# Nanobody edits against a tetratricopeptide repeat protein

The target is a tetratricopeptide repeat protein from *Priestia flexa*, possibly a single domain of it.

Target sequence: MIYYLRGYAYTELKEYERAEQELKESVRLDSNFHEGYYYLALLNAELNHVDEAKENVEKALEIEPANKKYQDLQRKLN

Starting nanobody, numbered sequentially like the target: QVQLVESGGGLVQAGGSLRLSCAASGSISRFNWVGWYRQAPGKQRELVAVIFSDGEKLYADSVEGRSTISSDNAKNTVYLQLSSLKPEDTAVYYCNALKAKKNRGEPHRAYWGQGTQVTVSS

This is the structural model for those sequences.
Amino acid sequence: MIYYLRGYAYTELKEYERAEQELKESVRLDSNFHEGYYYLALLNAELNHVDEAKENVEKALEIEPANKKYQDLQRKLN
Amino acid sequence: QVQLVESGGGLVQAGGSLRLSCAASGSISRFNWVGWYRQAPGKQRELVAVIFSDGEKLYADSVEGRSTISSDNAKNTVYLQLSSLKPEDTAVYYCNALKAKKNRGEPHRAYWGQGTQVTVSS
């Protein structure tokens, strides 16, 4: 959880590259952390990295397919 | 059920200093994050500083070098010392705490104070 919280802090500070590094570490250490994949996808989209955003939201949906905010993000990216 | 109460705001001339306090009704050591946000009129709320449960600290660029966040766990209080204050620092300052959650689809729970006004006159 510490990597998630640091990633969240860097996002709030608008330090998006550092935020991405921290969030990537959070999902590397816990591959079932679907909210981490979702925040990565949001960050990827903010940076106009659409292919990475699609990949990460798909991973979030593989873990929690009924989550409406993940579904909504996937639709916006397609 | 935790309440956060900010204090220490007020009117100060540019170049001055203030120490803001965030007192928790319970133990602050249970939080993974305690931080300060601020919101100026007509602007979005922005993160100013945060202290994590491991003692790491992060600062917004706008206050880096002019601010210090610290905690006193015995008093369940987090402080934000602001120095070299500028009119641009005028805002309502909010204390915020996050507790990490496992399960139930949300990674954390957030707690907020009601805010303290800082006004920096030129």

All structures and binding outcomes here come from prediction, not measurement.

## Val33, Trp52, Met58, His107

The first variant gives the binder valine in place of Trp33, tryptophan in place of Phe52, methionine in place of Leu58 and histidine in place of Pro107. Computed binding goes down sharply. The original residues rest against target Tyr8 and Ala9, Leu5 and Arg6, Tyr10, and Tyr4, Phe33 and Glu35, respectively. With all of them changed, no reliable pose emerges, and the starting design remains the incumbent.

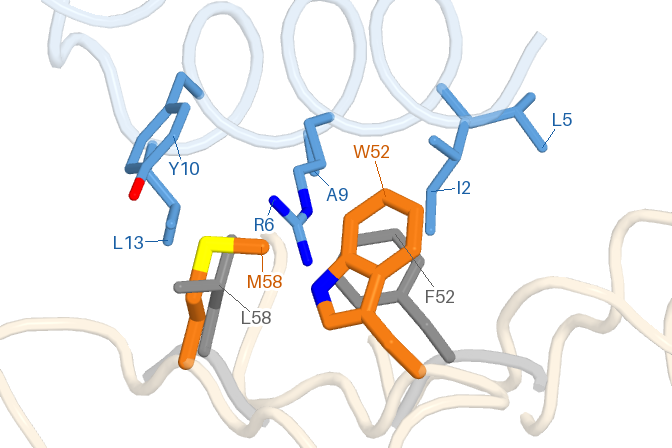
Trp52 and Met58 near target Leu5, Arg6 and Tyr10, with old side chains gray, new ones orange and target residues blue. The close-ups each come from a single predicted structure, whose polar contacts are dashed; a bond that most other predictions lack is treated as absent in the text.

## His52, Ile59, Phe105, Asp107

Histidine in place of Phe52, isoleucine in place of Tyr59, phenylalanine in place of Gly105 and aspartate in place of Pro107 are predicted to diminish binding greatly. The variant cannot be placed with confidence and is dropped. Aspartate may be unwelcome where proline meets target Phe33 and the acidic Glu35, though the edits are not separable.

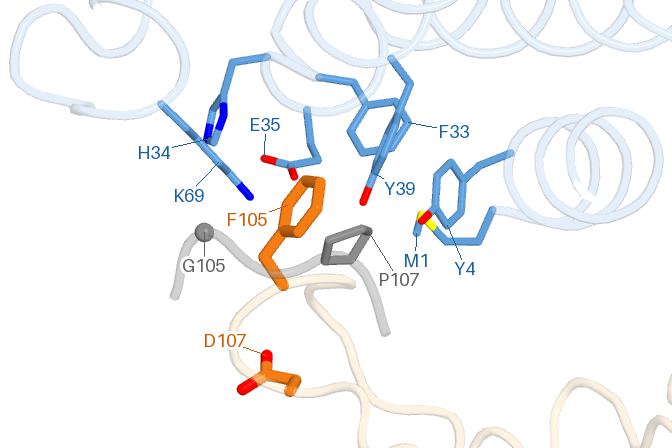
Phe105 and Asp107 overlaid on the earlier pose, near target Phe33, His34 and Glu35.

## Tyr52, Asn54

With tyrosine in place of Phe52 and asparagine in place of Asp54, both in CDR2, the modelled interaction gets weaker. Tyrosine preserves the packing against target Leu5 and Arg6 and adds a hydrogen bond to the Leu5 backbone, while position 54 still only grazes target Ile2. The contacts do not explain the loss, and the incumbent stays.

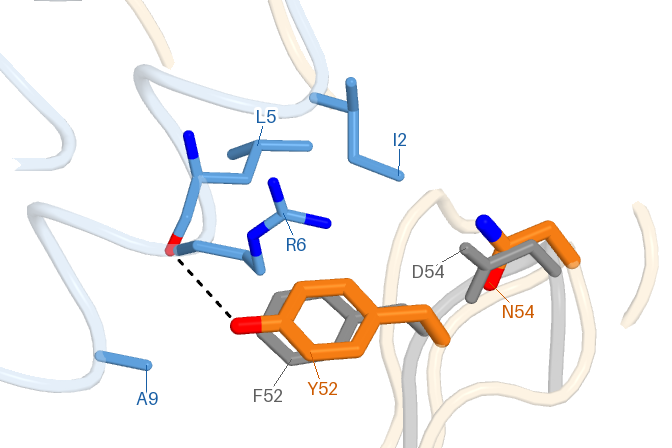
Tyr52 and Asn54 beside target Ile2, Leu5 and Arg6.

## Leu59, Thr105

Leucine in place of Tyr59 and threonine in place of Gly105 leave computed binding essentially level. Both positions skim the target before and after. Binder Arg104 gains a salt bridge to target Asp30 and contacts with target Asn32 and Phe33, without net benefit, so neither edit is kept.

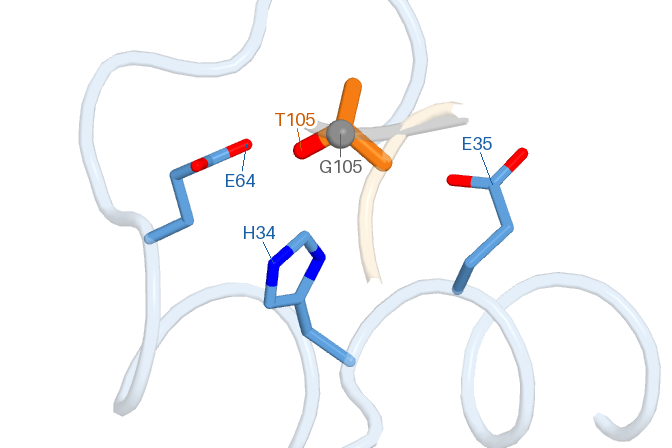
Thr105 near target His34, Glu35 and Glu64.

## Lys52, Phe58, Tyr98, Arg108

This variant has lysine in place of Phe52, phenylalanine in place of Leu58, tyrosine in place of Leu98 and arginine in place of His108. The modelled interaction gets much weaker, and the variant, lacking a credible pose, is discarded. Lysine puts a positive charge where a ring lay against target Leu5 and Arg6, one plausible cause. Binder Leu98 and His108, both against target Tyr8, are disturbed too.

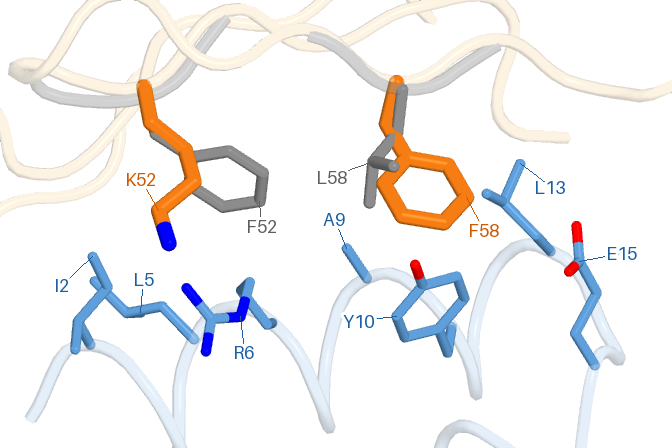
Lys52 and Phe58 overlaid on the earlier pose, near target Leu5, Arg6 and Tyr10.

## Glu52, Val54, Val98

Computed binding goes down steeply with glutamate in place of Phe52, valine in place of Asp54 and valine in place of Leu98. No dependable pose results, and the incumbent holds. Glutamate could in principle pair with target Arg6, but it probably covers the neighbouring Leu5 poorly, and the shorter Val98 may fall short of target Tyr8.

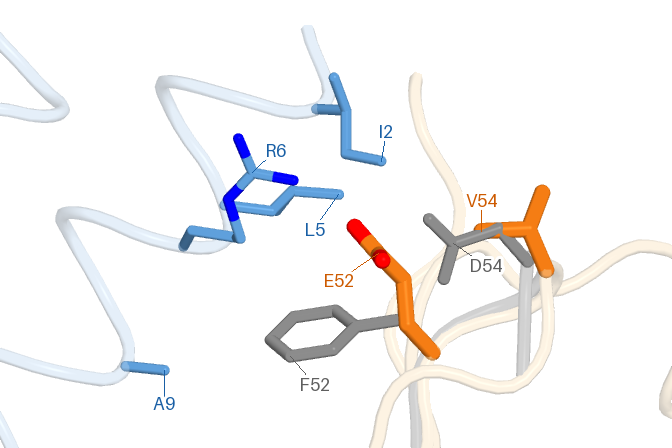
Glu52 and Val54 overlaid on the earlier pose, near target Ile2, Leu5 and Arg6.

## Pro50, Phe56, Arg58, Arg105

Here the binder takes proline in place of Val50, phenylalanine in place of Glu56, and arginine in place of both Leu58 and Gly105. The modelled interaction hardly changes. Position 56 trades its salt bridge with target Arg6 for packing. Arg58 still lies against target Tyr10 and pairs with Glu15, but approaches the target's like-charged Arg18, while Arg105 pairs with target Glu64. Gains and losses may cancel, and nothing is carried forward.

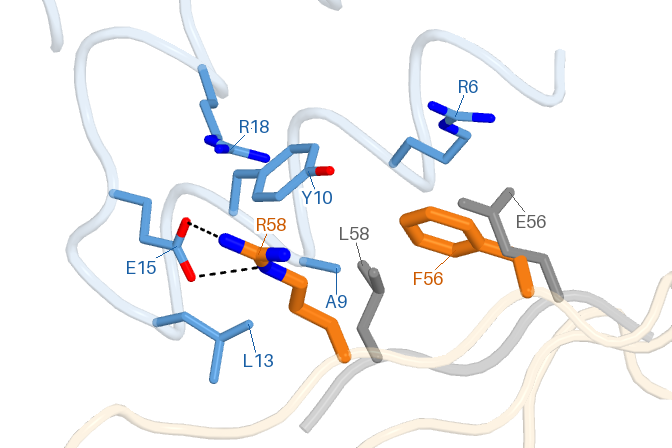
Arg58 and Phe56 with target Arg6, Tyr10, Glu15 and Arg18.

## Ile100, Arg102

Isoleucine in place of Ala100 and arginine in place of Lys102, both in CDR3, are predicted to boost binding. Alanine reached only target Met1, whereas isoleucine also covers Tyr4 and Leu5. Lysine had no stable partner, but arginine lies against target Phe33 and forms a salt bridge with Glu35. Fuller hydrophobic packing and the charge pair could each contribute. This variant becomes the incumbent.

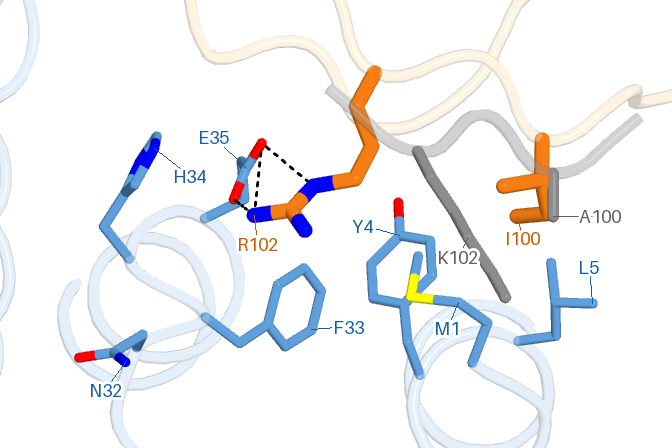
Ile100 and Arg102 with target Met1, Tyr4, Leu5, Phe33 and Glu35.

## Ile33, Ile50, Val100

With isoleucine in place of both Trp33 and Val50, and valine in place of Ile100, computed binding goes down. Position 33 moves from target Tyr8 and Ala9 to Leu5, while Ile50 settles against Ala9. Valine, a carbon shorter than isoleucine, loses target Tyr4, which may account for part of the decline. The edits are dropped.

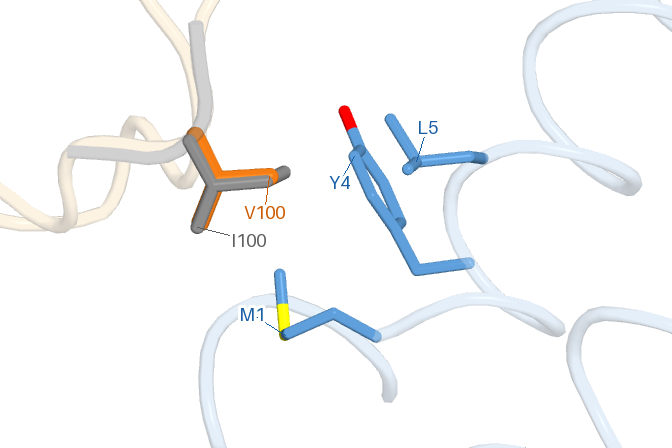
Val100 beside target Met1, Tyr4 and Leu5.

## Ile32, Glu105

The modelled interaction gets weaker with isoleucine in place of the binder's Asn32 and glutamate in place of Gly105. Position 32 stays against target Leu5. Glutamate touches target Lys69, but the glycine's backbone hydrogen bond to that lysine disappears, as does the salt bridge from binder Glu106. Binder Ile100 and Pro107 also lose packing, suggesting a disturbed CDR3. The incumbent stands.

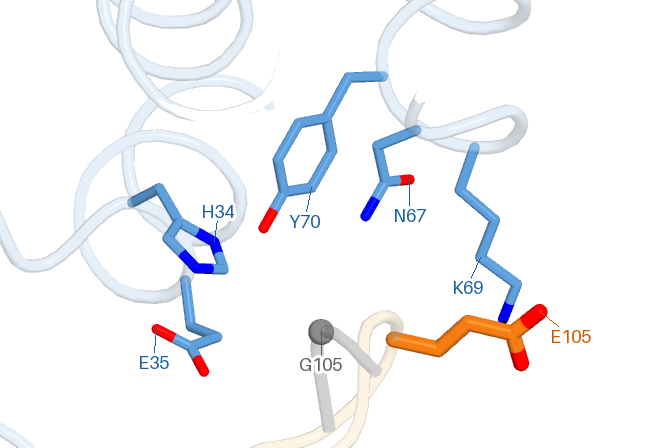
Glu105 near target Glu35 and Lys69.

## Trp58, Asn105, Thr106

Tryptophan in place of Leu58, asparagine in place of Gly105 and threonine in place of Glu106 are predicted to diminish binding severely. The pose is unresolved and the variant is set aside. Threonine cannot reproduce the salt bridge to target Lys69, and tryptophan may be too bulky beside target Tyr10.

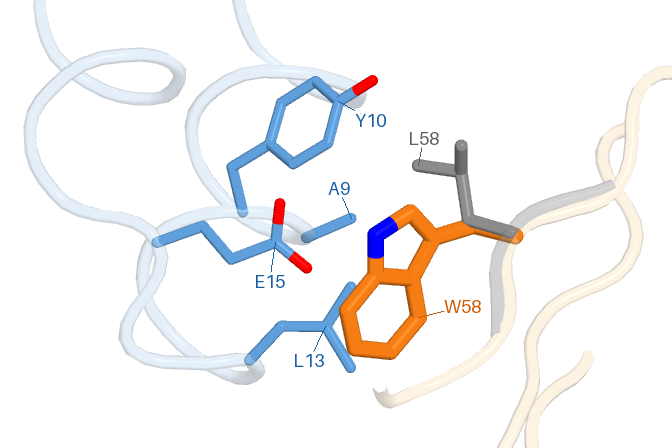
Trp58 overlaid on the earlier pose, near target Tyr10 and Leu13.

## Met32, Arg54, Asp56, Tyr58

The binder next receives methionine in place of Asn32, arginine in place of Asp54, aspartate in place of Glu56 and tyrosine in place of Leu58. Computed binding goes far down, with no trustworthy pose, so the incumbent remains. The shorter aspartate may struggle to reach target Arg6, and position 58 again carries a ring, but neither cause is isolated.

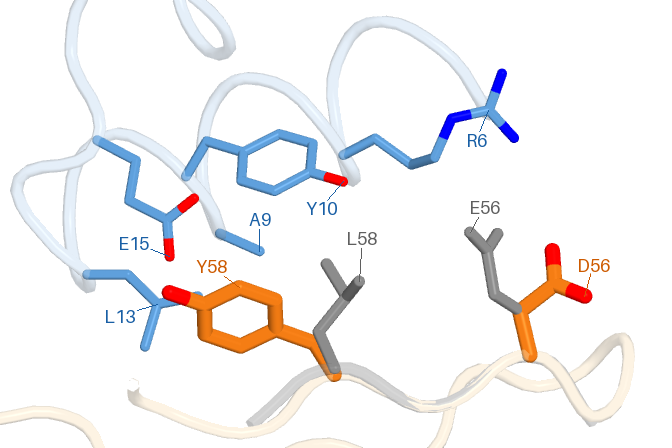
Tyr58 and Asp56 overlaid on the earlier pose, near target Arg6 and Tyr10.

## Trp52, Val59, Met100, Ile105

With tryptophan in place of Phe52, valine in place of Tyr59, methionine in place of Ile100 and isoleucine in place of Gly105, the modelled interaction gets far weaker. The binder shifts, and Ile105 nestles among target Tyr4, Tyr8, Leu23, Phe33 and Tyr39. Meanwhile Met100 leaves target Met1 and Tyr4, Arg102 loses its salt bridge to target Glu35, and Pro107 loses packing. The new hydrophobic contacts apparently do not repay the rearrangement, and the variant is dropped.

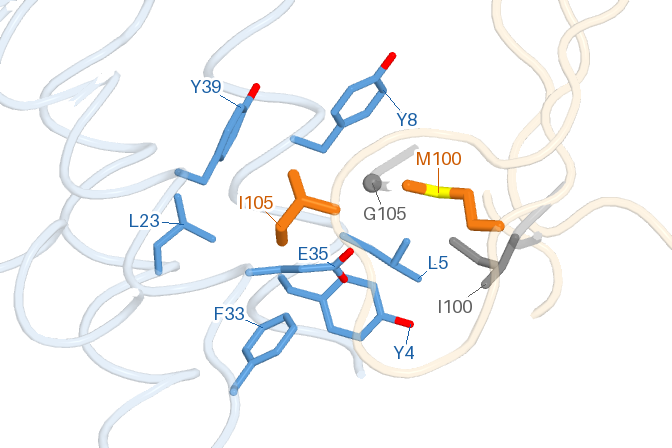
Ile105 and Met100 near target Tyr4, Tyr8 and Phe33, with the old binder overlaid on the new pose.

## Leu34, Asn54, Phe107, Met108

Computed binding goes up with leucine in place of Val34, asparagine in place of Asp54, phenylalanine in place of Pro107 and methionine in place of His108. Phe107 spreads across target Met1, Tyr4, Phe33 and Glu35. Its broad ring may outweigh the loss of histidine's hydrogen bond to target Tyr4 and of the salt bridge between binder Glu106 and target Lys69. Met108 retains target Tyr8, while positions 34 and 54 make little or no contact. All four edits enter the incumbent.

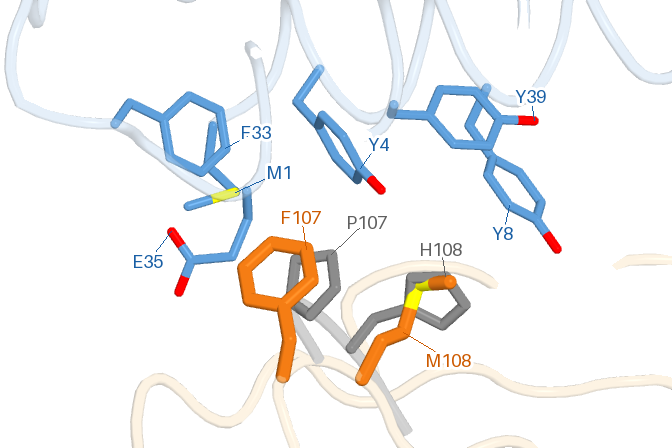
Phe107 and Met108 with target Met1, Tyr4, Tyr8, Phe33 and Glu35.

## Leu31, Ala33

Leucine in place of Phe31 and alanine in place of Trp33, both in CDR1, leave the modelled interaction about as strong as before. Position 31 has no lasting contact either way. Alanine gives up the packing against target Tyr8 and Ala9, which suggests that the large ring contributes little here. The incumbent is retained.

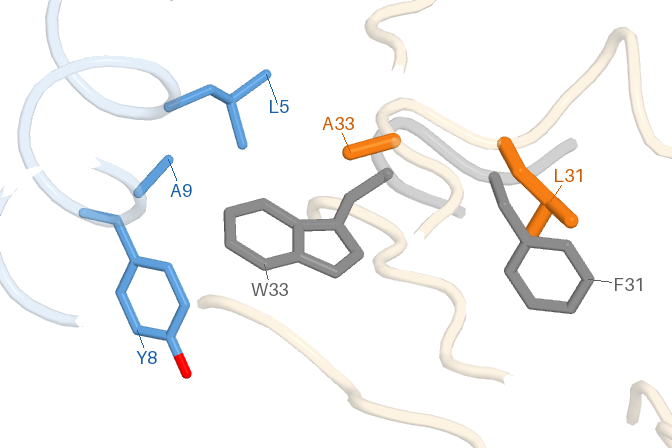
Ala33 and Leu31 shown with target Leu5, Tyr8 and Ala9.

## Leu33, Ala53, Ser104, Phe110

This variant carries leucine in place of Trp33, alanine in place of Ser53, serine in place of Arg104 and phenylalanine in place of Ala110. The modelled interaction gets stronger, and the variant becomes the incumbent. Leu33 keeps contact with target Tyr8, Phe110 newly rests against it, and the binder's framework Tyr37 gains a hydrogen bond to it. Binder Met108 also reaches target Tyr4 and Tyr39. Better enclosure of Tyr8 is a likely reason, as positions 53 and 104 hold no stable contact.

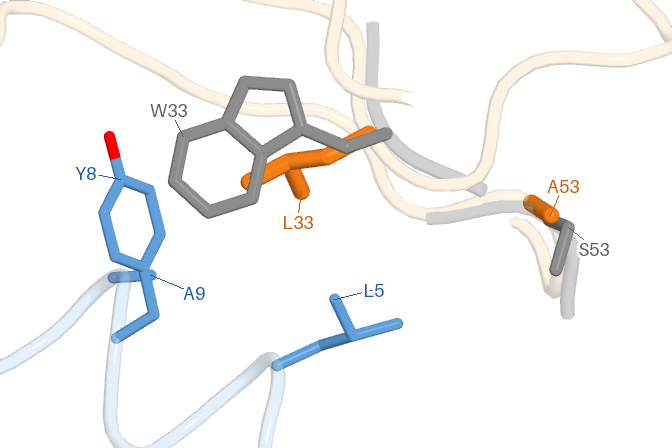
Leu33 and Ala53 shown with target Leu5, Tyr8 and Ala9.

## Leu31, Asp32, Gly53, Pro105

Computed binding holds about steady with leucine in place of Phe31, aspartate in place of Asn32, glycine in place of Ala53 and proline in place of Gly105. Binder position 32 still meets target Leu5, and positions 31 and 53 remain disengaged. The backbone at 105 gains a hydrogen bond to target Lys69 without evident benefit. The edits are not kept.

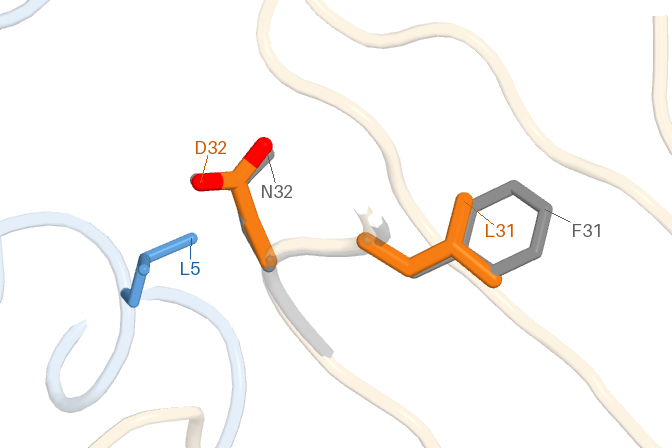
Asp32 and Leu31 shown with target Leu5.

## Gly32, Gln56, Arg59, Ile107

Glycine in place of Asn32, glutamine in place of Glu56, arginine in place of Tyr59 and isoleucine in place of Phe107 are predicted to diminish binding greatly. Glycine all but leaves target Leu5, and the salt bridge to target Arg6 becomes a hydrogen bond. Ile107 touches target Tyr4 and Tyr39 but gives up Met1, Phe33 and Glu35, while binder Tyr37 and Met108 lose target Tyr8. These losses probably add up, and the incumbent stays.

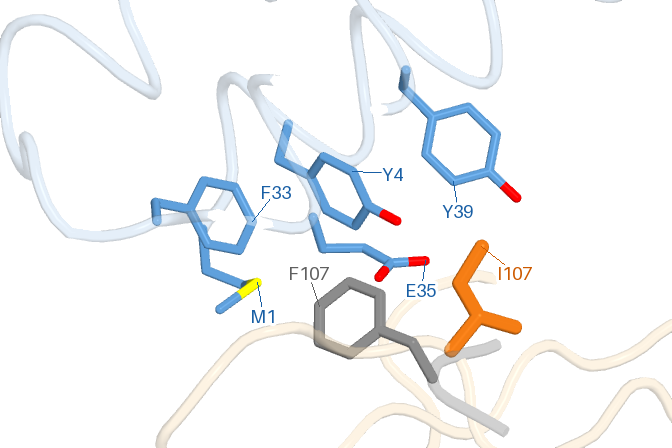
Ile107 with target Met1, Tyr4, Phe33, Glu35 and Tyr39.

## Leu100, Arg108, Tyr109

With leucine in place of Ile100, arginine in place of Met108 and tyrosine in place of Arg109, computed binding goes up. Leucine adds target Tyr4 to Met1 and Leu5. Arg108 leaves target Tyr8 but both lies against and hydrogen-bonds to Tyr4 and Tyr39, as suits a long side chain with a polar tip. Its earlier appearance in a losing variant may therefore reflect the accompanying edits or different surroundings. Tyr109 has no stable contact, while binder Arg102 gains a hydrogen bond to the backbone of target Asn32. All three edits are kept.

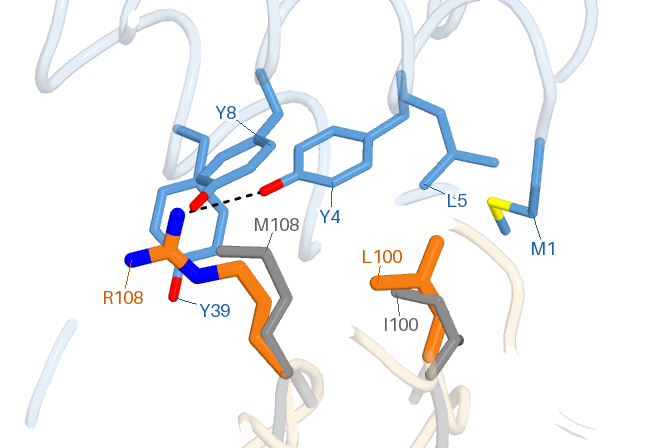
Arg108 and Leu100 with target Met1, Tyr4, Leu5 and Tyr39.

## What the target asks of a binder

This last variant is the best overall, with a confidently modelled interface and far stronger computed binding than the start.

Final sequence: QVQLVESGGGLVQAGGSLRLSCAASGSISRFNLLGWYRQAPGKQRELVAVIFANGEKLYADSVEGRSTISSDNAKNTVYLQLSSLKPEDTAVYYCNALKLKRNSGEFRYFYWGQGTQVTVSS

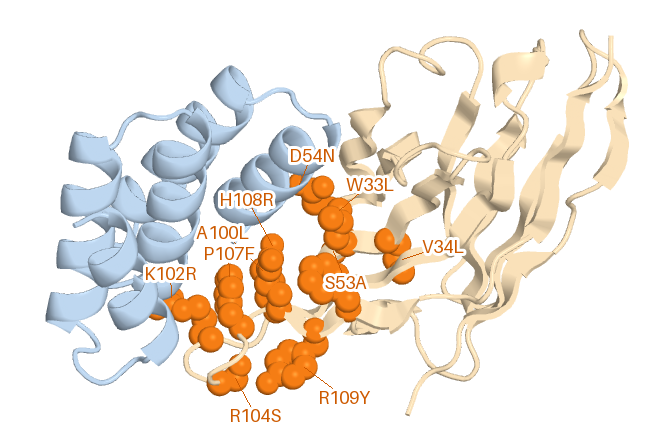
The final complex, with the target pale blue, the binder pale orange and side chains that differ from the start as orange spheres.

The predictions favor hydrophobic cover for the target's Met1, Tyr4, Leu5 and Tyr8. Binder Leu100 and the ring of Phe107 meet Tyr4 and its neighbours, while Leu33, Leu98 and Phe110 surround Tyr8. In CDR2, the favored side chains are phenylalanine at 52, against target Ile2, Leu5 and Arg6, and leucine at 58, against target Tyr10.

Polar groups do best in the models where they also pack. Binder Arg102 lies on target Phe33 while pairing with Asp30 and Glu35, Arg108 hydrogen-bonds to target Tyr4 and Tyr39, and Glu56 pairs with target Arg6. Framework Tyr37 adds hydrogen bonds to target Tyr8 and Glu12.

The predictions argue against replacing Phe52, putting aromatic rings at 58, shrinking position 100 to valine, or placing small polar or branched side chains at 107. No replacement of Gly105 accompanies a gain, and extra salt bridges do not guarantee one. Because every variant combines edits, these preferences are inferences from patterns, with no single edit isolated.